The target, the F pilus extension/retraction protein TrbI from Legionella, poses a problem of mixed chemistry. Its helices offer greasy side chains interspersed with polar and charged ones, and a hydrophobic stretch lies near its N terminus. A small helical binder has to cover the greasy surface without stranding polar groups away from water.

Target sequence: MNKVLSTVLSIGVPLLILQGFNFWLMKPKNIGTVDIVAITSEFVRNEAKNNHSKQEKETAIKSFSYRLEASLNELSRSQSLIILPKEAVIKGGTDYTQTVISMIQKEAES

Starting binder: SNADDAKRKALNEFKIPVLKEFYKRQEKSIDKTYAALLKKAGKADRKALLKEQKATKAGNKAALKSSIAEVRNS

This is the structural model for those sequences.
Amino acid sequence: MNKVLSTVLSIGVPLLILQGFNFWLMKPKNIGTVDIVAITSEFVRNEAKNNHSKQEKETAIKSFSYRLEASLNELSRSQSLIILPKEAVIKGGTDYTQTVISMIQKEAES
Amino acid sequence: SNADDAKRKALNEFKIPVLKEFYKRQEKSIDKTYAALLKKAGKADRKALLKEQKATKAGNKAALKSSIAEVRNS
Repeated sequence: MNKVLSTVLSIGVPLLILQGFNFWLMKPKNIGTVDIVAITSEFVRNEAKNNHSKQEKETAIKSFSYRLEASLNELSRSQSLIILPKEAVIKGGTDYTQTVISMIQKEAES
Repeated sequence: SNADDAKRKALNEFKIPVLKEFYKRQEKSIDKTYAALLKKAGKADRKALLKEQKATKAGNKAALKSSIAEVRNS
């Protein structure tokens, strides 16, 4: 019964490491949340407007994944945040999903 | 309509390789981070770091599974 809940609670630890922080030396920081599924959905909706080959779509996926990771790292650094997936937080934290979407879109436009 | 359902399902299925690629990058980052920590660890810390790495990778895999399930139920 609680395997799904235990799994959701375990999601937060991987993102702490992805933010490039040394956990032993972290100063108190705020919690930010990001909905990775929502950000992926936005990318897919935009990609569906393009007539890309299968190879071009694979390239776009890799580029998007890189830009998403880079955006999360920059957001964490610039805003002094511990960023968690939305599923790991029941309540609290500031939702940065739209900020990340804007960061990714701005990168694509340059 | 059946055409609308097919398009929604096709778009949802396209999300899955995107999610897999993102979480694959996260797994590689986890392994790199713990490799660096293990190089600097004393003997007493090594066992704890390996356990933490294993738990962190399991959490990453669970996050991927949860994300795929969310997409397929939408």

All structures and outcomes here are a model's predictions, plausible but untested by experiment. Each round mutates the binder and is compared with the current lead, initially the starting design.

## Round 1

Would lysine 15 to proline, tyrosine 23 to methionine and threonine 33 to valine give a variant preferred over the current lead?

Result: No, the lead is predicted to bind far better. The variant cannot be placed reliably on the target. In the binder's first helix, Lys15 lay against target Thr40, Ser41 and Val44, hydrogen bonding to Ser41, while the other two positions contributed little. Proline disrupts helices, making it the likeliest culprit.

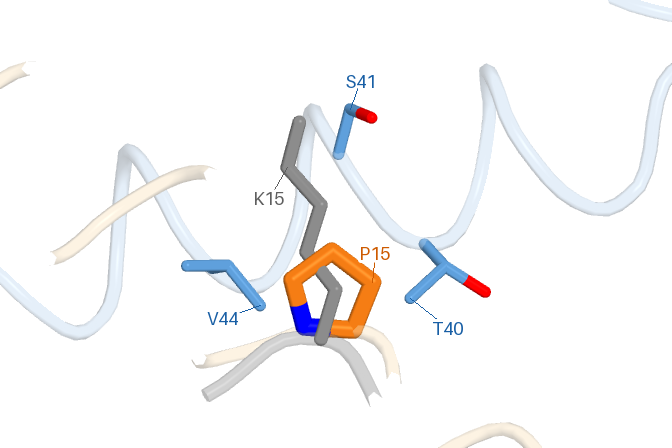
Lysine 15 to proline, overlaid on the earlier pose near target Thr40, Ser41 and Val44, with the old side chain gray, the new one orange and target residues blue. In every panel, a dashed line is a polar contact in that particular model; a bond that most other predictions lack is treated as absent in the text.

## Round 2

What happens to binding with phenylalanine 14 to valine and glutamate 52 to valine?

Result: Predicted binding gets much weaker. Binder Phe14 spanned target Val44, Glu47 and Ile61, whereas valine reaches only Val44, and the binder shifts position. Val52, on the second helix, picks up target Ile17, but this probably cannot repay the lost reach.

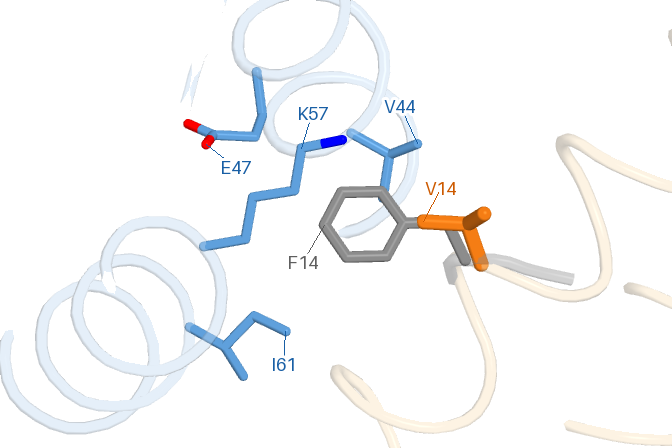
Phenylalanine 14 to valine, with target Val44, Glu47, Lys57 and Ile61.

## Round 3

What do phenylalanine 14 to tyrosine and glutamate 70 to tyrosine do to binding?

Result: They weaken it in the model. Binder Tyr14 keeps target Val44 and Glu47 but trades Ile61 for Lys57. Tyr70 still touches target Val37 and removes a negative charge near target Asp35 and Glu87. That should help, so suspicion falls on losing the greasy Ile61 contact.

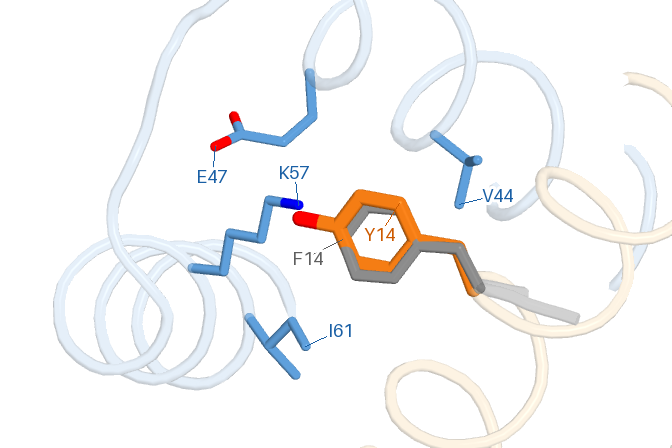
Phenylalanine 14 to tyrosine, with target Val44, Glu47, Lys57 and Ile61.

## Round 4

With leucine 19 to valine, glutamine 26 to leucine and glutamate 70 to alanine, does the binder become less sticky?

Result: Yes, far less sticky by prediction. Binder Val19 retains target Thr40, Leu26 gains target Leu15 and Leu18, and Ala70 only grazes target Val37. The binding position shifts, so the new greasy contacts may come at the expense of overall fit.

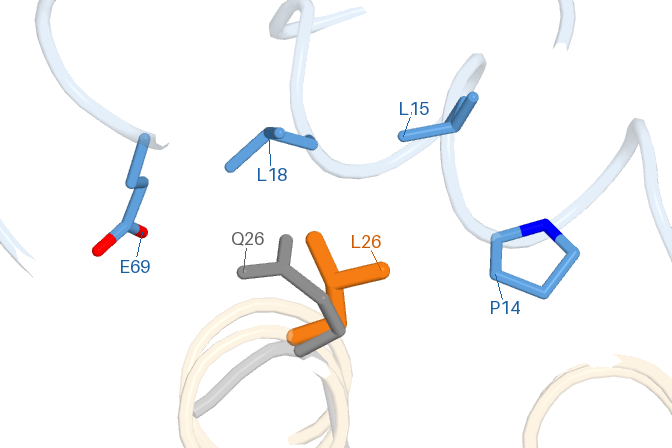
Glutamine 26 to leucine, with target Pro14, Leu15, Leu18 and Glu69.

## Round 5

What would you anticipate from threonine 33 to valine and threonine 56 to valine?

Result: Essentially no predicted change. Both threonines were largely idle. Binder Val33 now meets target Ile17 and Phe21, and Val56 meets target Val13 and Ile17, yet covering more of this hydrophobic stretch earns nothing. Val33 also looks an unlikely cause of the loss in round 1.

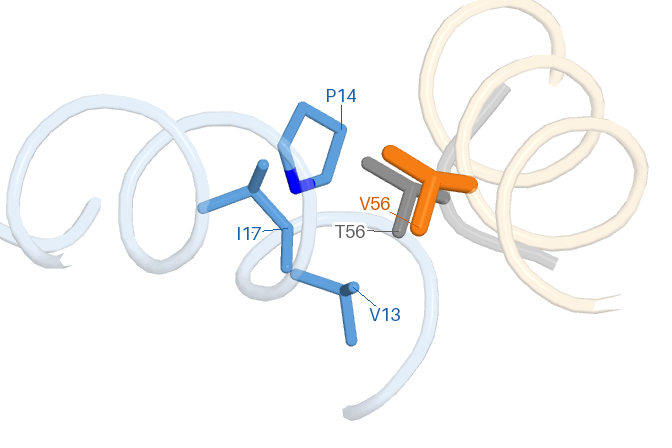
Threonine 56 to valine, with target Val13, Pro14 and Ile17.

## Round 6

Would arginine 25 to glycine, alanine 62 to methionine and glutamate 70 to leucine be preferred over the current lead?

Result: No, the lead is expected to bind better. Binder Arg25 rested on target Ser65 and Tyr66 and formed a salt bridge with Glu69. Glycine gives these up and favors helices poorly, a plausible source of the loss. Met62 finds no lasting partner, and Leu70 merely brushes target Glu87.

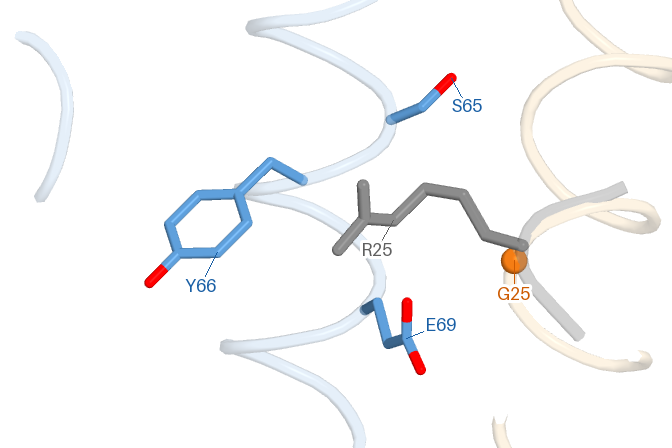
Arginine 25 to glycine, with target Ser65, Tyr66 and Glu69.

## Round 7

What happens with proline 17 to alanine, valine 18 to threonine and leucine 49 to methionine?

Result: Predicted binding improves, and all three mutations enter the current lead. Binder Thr18, about the size of valine, keeps target Thr40, Phe43, Ile61 and Phe64. Met49 stays on target Trp24, and Ala17 still only skims target Ile61. Binder Lys15 even loses target Thr40 and its hydrogen bond to Ser41. Contacts do not explain the gain; removing proline may steady the first helix, though that mutation is not tested alone.

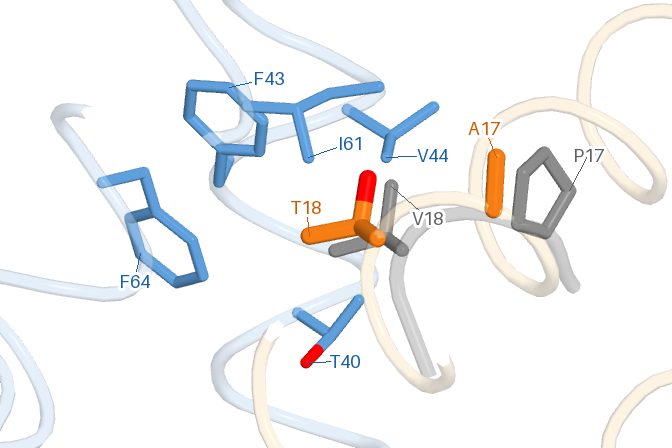
Valine 18 to threonine and proline 17 to alanine, with target Thr40, Phe43, Val44, Ile61 and Phe64.

## Round 8

What do phenylalanine 22 to methionine, alanine 55 to glycine and glutamate 70 to tyrosine do to binding?

Result: They weaken it sharply in the prediction, leaving no dependable binding arrangement. Binder Phe22 sat against target Ile36, Leu68 and Leu72, a greasy cluster that methionine may fill less well. Gly55 could also loosen the second helix, and Tyr70 has already appeared in a weaker variant, so blame remains uncertain.

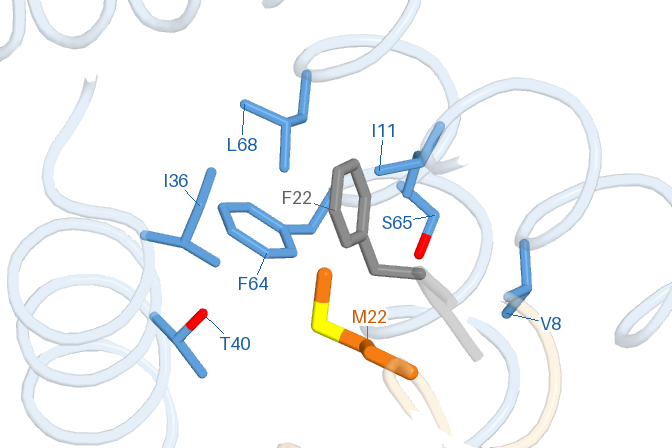
Phenylalanine 22 to methionine, with target residues including Ile36, Thr40, Phe64 and Leu68.

## Round 9

Do leucine 19 to phenylalanine and isoleucine 30 to alanine make the binder less sticky?

Result: Yes, much less in the model, which cannot settle on a complex. Binder Leu19 touched target Thr40, and Ile30 touched target Leu18. A ring may crowd the first site, while alanine probably leaves a gap at the second.

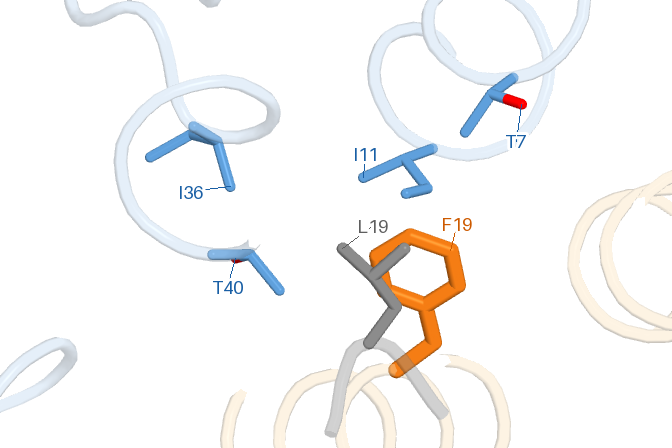
Leucine 19 to phenylalanine, with target Thr7, Ile11, Ile36 and Thr40.

## Round 10

What would you anticipate from phenylalanine 14 to methionine and alanine 63 to serine?

Result: A predicted improvement, and both mutations join the current lead. Binder Met14 gives up target Phe43 but holds Val44, Glu47, Lys57 and Ile61, so a flexible chain seems to supply the reach that valine lacked. Unlike the nearly idle alanine, Ser63 touches target Pro14 and hydrogen bonds to target Glu87.

Nearby, binder Asn60 gains target Pro14 and a hydrogen bond to the backbone of target Leu15, binder Phe22 gains target Leu16, and binder Glu70 no longer sits close to target Glu87. Either mutation could be responsible.

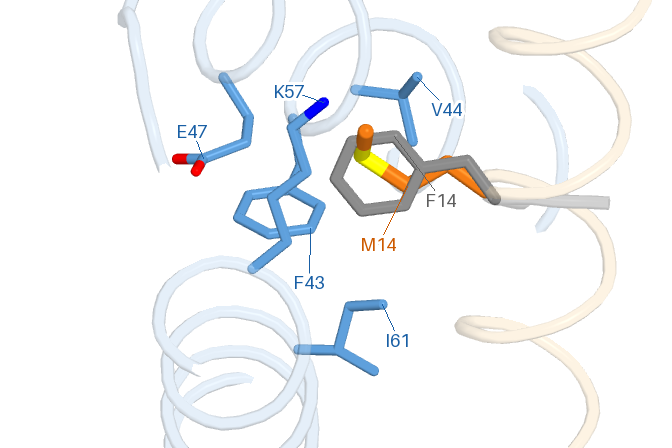
Phenylalanine 14 to methionine, with target Phe43, Val44, Glu47, Lys57 and Ile61.

## Round 11

Would glutamate 21 to glycine, asparagine 60 to isoleucine and serine 67 to methionine be preferred over the current lead?

Result: No, the lead is computed to bind far better. Binder Glu21 lay along target Ile61, Lys62 and Ser65, which glycine cannot cover. Ile60 keeps target Pro14 but loses the backbone hydrogen bond. Met67 reaches target Ile36 and Val37 as the binder shifts and its Phe22 leaves target Ile36 and Leu16, suggesting that the new contact displaces better ones.

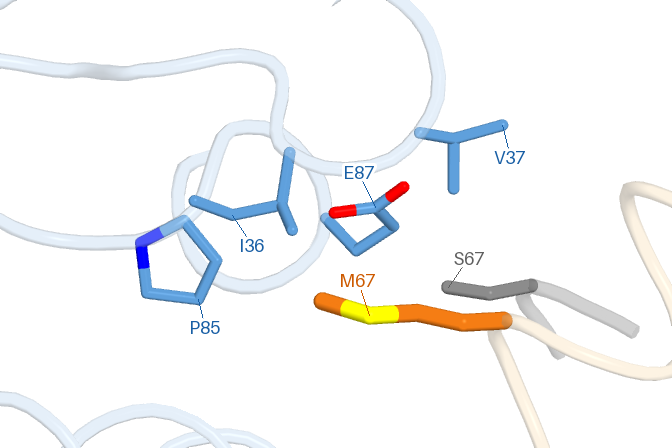
Serine 67 to methionine, with target Ile36, Val37, Pro85 and Glu87.

## Round 12

What happens with threonine 18 to glutamate, phenylalanine 22 to tyrosine and alanine 36 to leucine?

Result: Predicted binding gets much weaker, with no trustworthy placement. Glutamate at binder position 18 would bring a charge against target Phe43, Ile61 and Phe64, and Tyr22 would add a hydroxyl among target leucines. Either could carry a steep cost for leaving water. Position 36 had no consistent target contact.

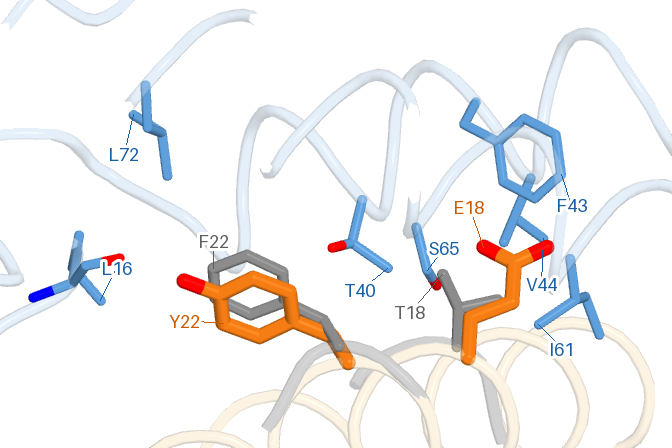
Phenylalanine 22 to tyrosine and threonine 18 to glutamate, overlaid on the earlier pose near target Leu16, Thr40, Phe43, Ile61 and Leu72.

## Round 13

What do threonine 18 to glutamine and threonine 56 to isoleucine do to binding?

Result: They greatly weaken predicted binding. Binder Gln18 keeps threonine's partners and adds a hydrogen bond to target Ser65, while Ile56 moves from target Leu15 to Val13 and Ile17. However, the hydrogen bonds from binder Asn60 and Ser63 disappear, and Phe22 loses target Leu16. Glutamine may be too long for this pocket, though Ile56 could share the blame.

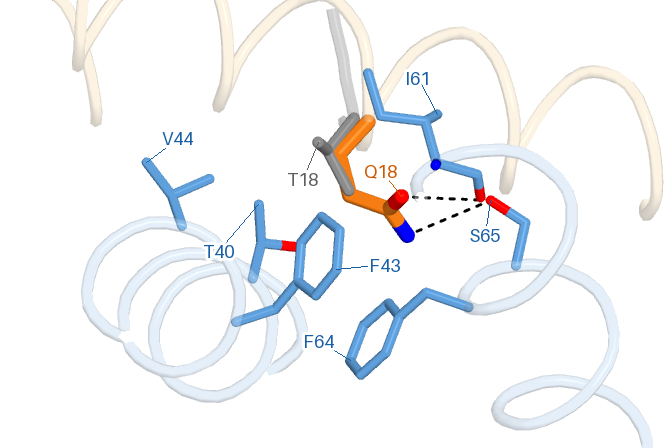
Threonine 18 to glutamine, with target Thr40, Phe43, Ile61, Phe64 and Ser65.

## Round 14

With leucine 11 to phenylalanine, glutamate 21 to aspartate and arginine 25 to phenylalanine, does the binder become less sticky?

Result: Yes, far less sticky in the model. Binder Phe25 keeps target Ser65 and Tyr66 but cannot form the salt bridge to Glu69. The shorter Asp21 keeps target Ile61 and hydrogen bonds to Ser65, but loses Lys62. Phe11 settles on target Ala48. As in round 6, weaker predicted binding accompanies the missing salt bridge.

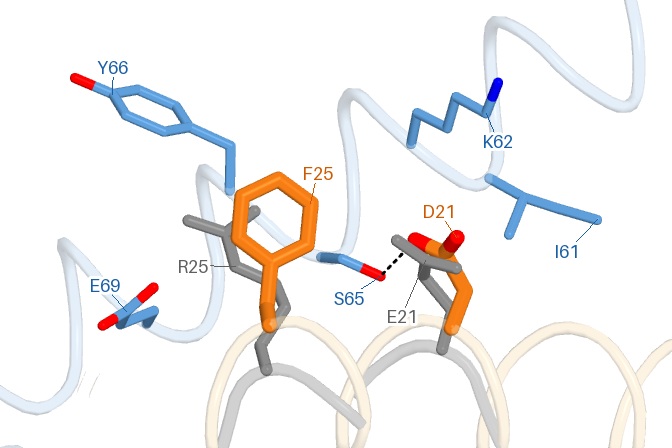
Arginine 25 to phenylalanine and glutamate 21 to aspartate, with target Ile61, Lys62, Ser65, Tyr66 and Glu69.

## Round 15

What would you anticipate from alanine 17 to arginine and lysine 32 to tyrosine?

Result: About the same predicted binding. Binder Arg17 gains a salt bridge to target Glu58, while Tyr32 loses lysine's faint touch on target Gln19. Binder Met14 releases target Lys57, and Asn60 releases target Pro14 and Leu15. The new charge pair may offset these losses, or be worth little at the interface's edge.

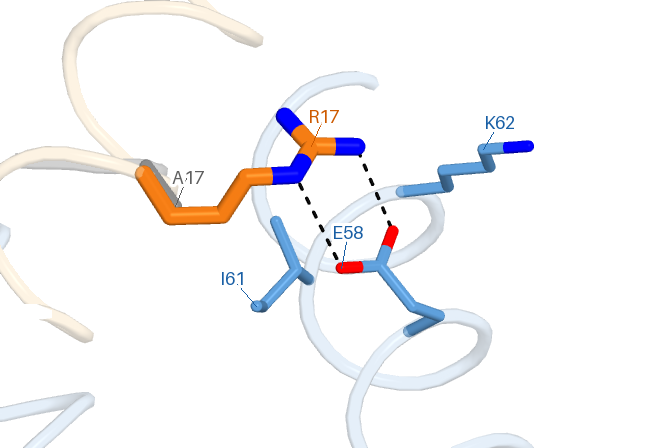
Alanine 17 to arginine, with target Glu58, Ile61 and Lys62.

## Round 16

Would tyrosine 23 to glutamate and serine 29 to glutamine be preferred over the current lead?

Result: No, the prediction favors the lead. Binder Glu23 abandons target Leu16, as does neighboring Phe22. Gln29 touches target Glu69 but loses serine's hydrogen bond to the backbone of target Gln19. Both changes plausibly loosen the hold on this target loop.

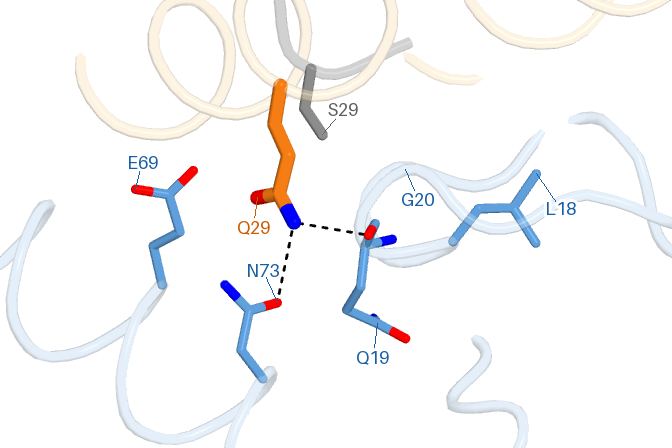
Serine 29 to glutamine, with target Leu18, Gln19, Gly20, Glu69 and Asn73.

## Round 17

What happens with threonine 56 to glycine and asparagine 60 to isoleucine?

Result: Predicted binding is roughly unchanged, so the lead stays. Binder Gly56 leaves target Leu15, and Ile60 keeps target Pro14 without the backbone hydrogen bond. Binder Tyr23 gains target Ile36 and Ser29 rests on target Gln19, perhaps compensating. Ile60 alone therefore seems unlikely to explain round 11.

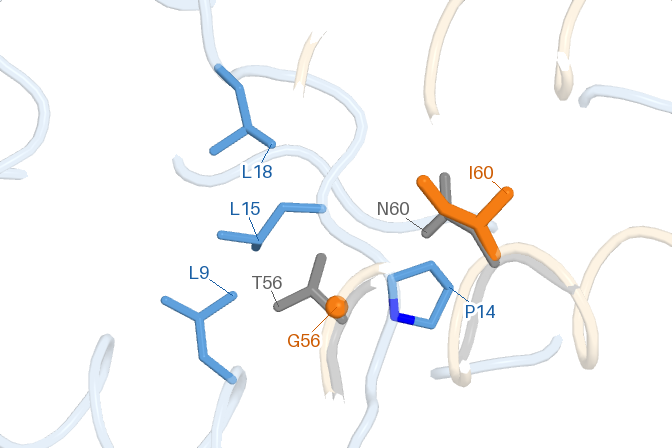
Asparagine 60 to isoleucine and threonine 56 to glycine, with target Leu9, Pro14, Leu15 and Leu18.

## What this target wants

The best design comes from round 10 and is predicted to bind far better than the start. It carries proline 17 to alanine, valine 18 to threonine, leucine 49 to methionine, phenylalanine 14 to methionine and alanine 63 to serine.

Final binder: SNADDAKRKALNEMKIATLKEFYKRQEKSIDKTYAALLKKAGKADRKAMLKEQKATKAGNKASLKSSIAEVRNS

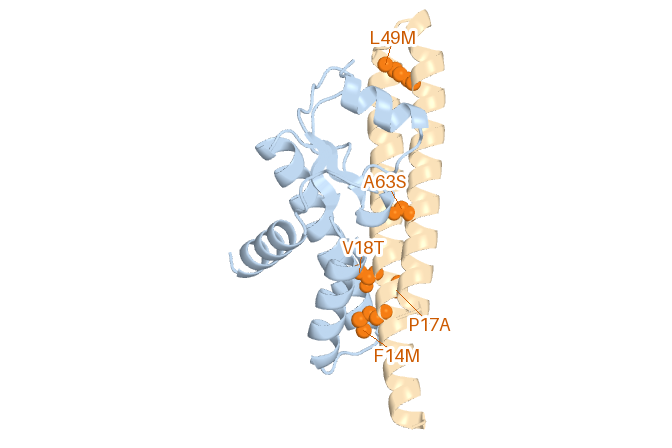
The final complex, with the target pale blue, the binder pale orange and side chains that differ from the start as orange spheres.

Because mutations came in groups, preferences at single positions are inferences. The predictions favor an unbroken first helix carrying most of the interface. Binder position 14 suits a long apolar chain reaching target Val44 and Ile61, and position 18 a compact, uncharged one against target Phe43 and Phe64. Position 22 favors phenylalanine among target Ile36, Leu68 and Leu72, with leucine at 19 beside target Thr40.

Around this core, the predictions favor binder Glu21 along target Lys62, Arg25 paired with target Glu69, and Tyr23, Ser29 and Ile30 holding the target loop from Leu16 to Gln19. On the second helix, Met49 covers target Trp24 and Ser63 offers a hydrogen bond to target Glu87, while positions 56 and 60 appear more forgiving.

The predictions argue against proline or glycine in the first helix's binding face, long polar chains at 18, and shrinking or adding a hydroxyl to the side chains at 14 and 22 where that costs their greasy contacts. They also give no reward for simply adding hydrophobic contacts at the margins, least of all when the binder shifts to make them.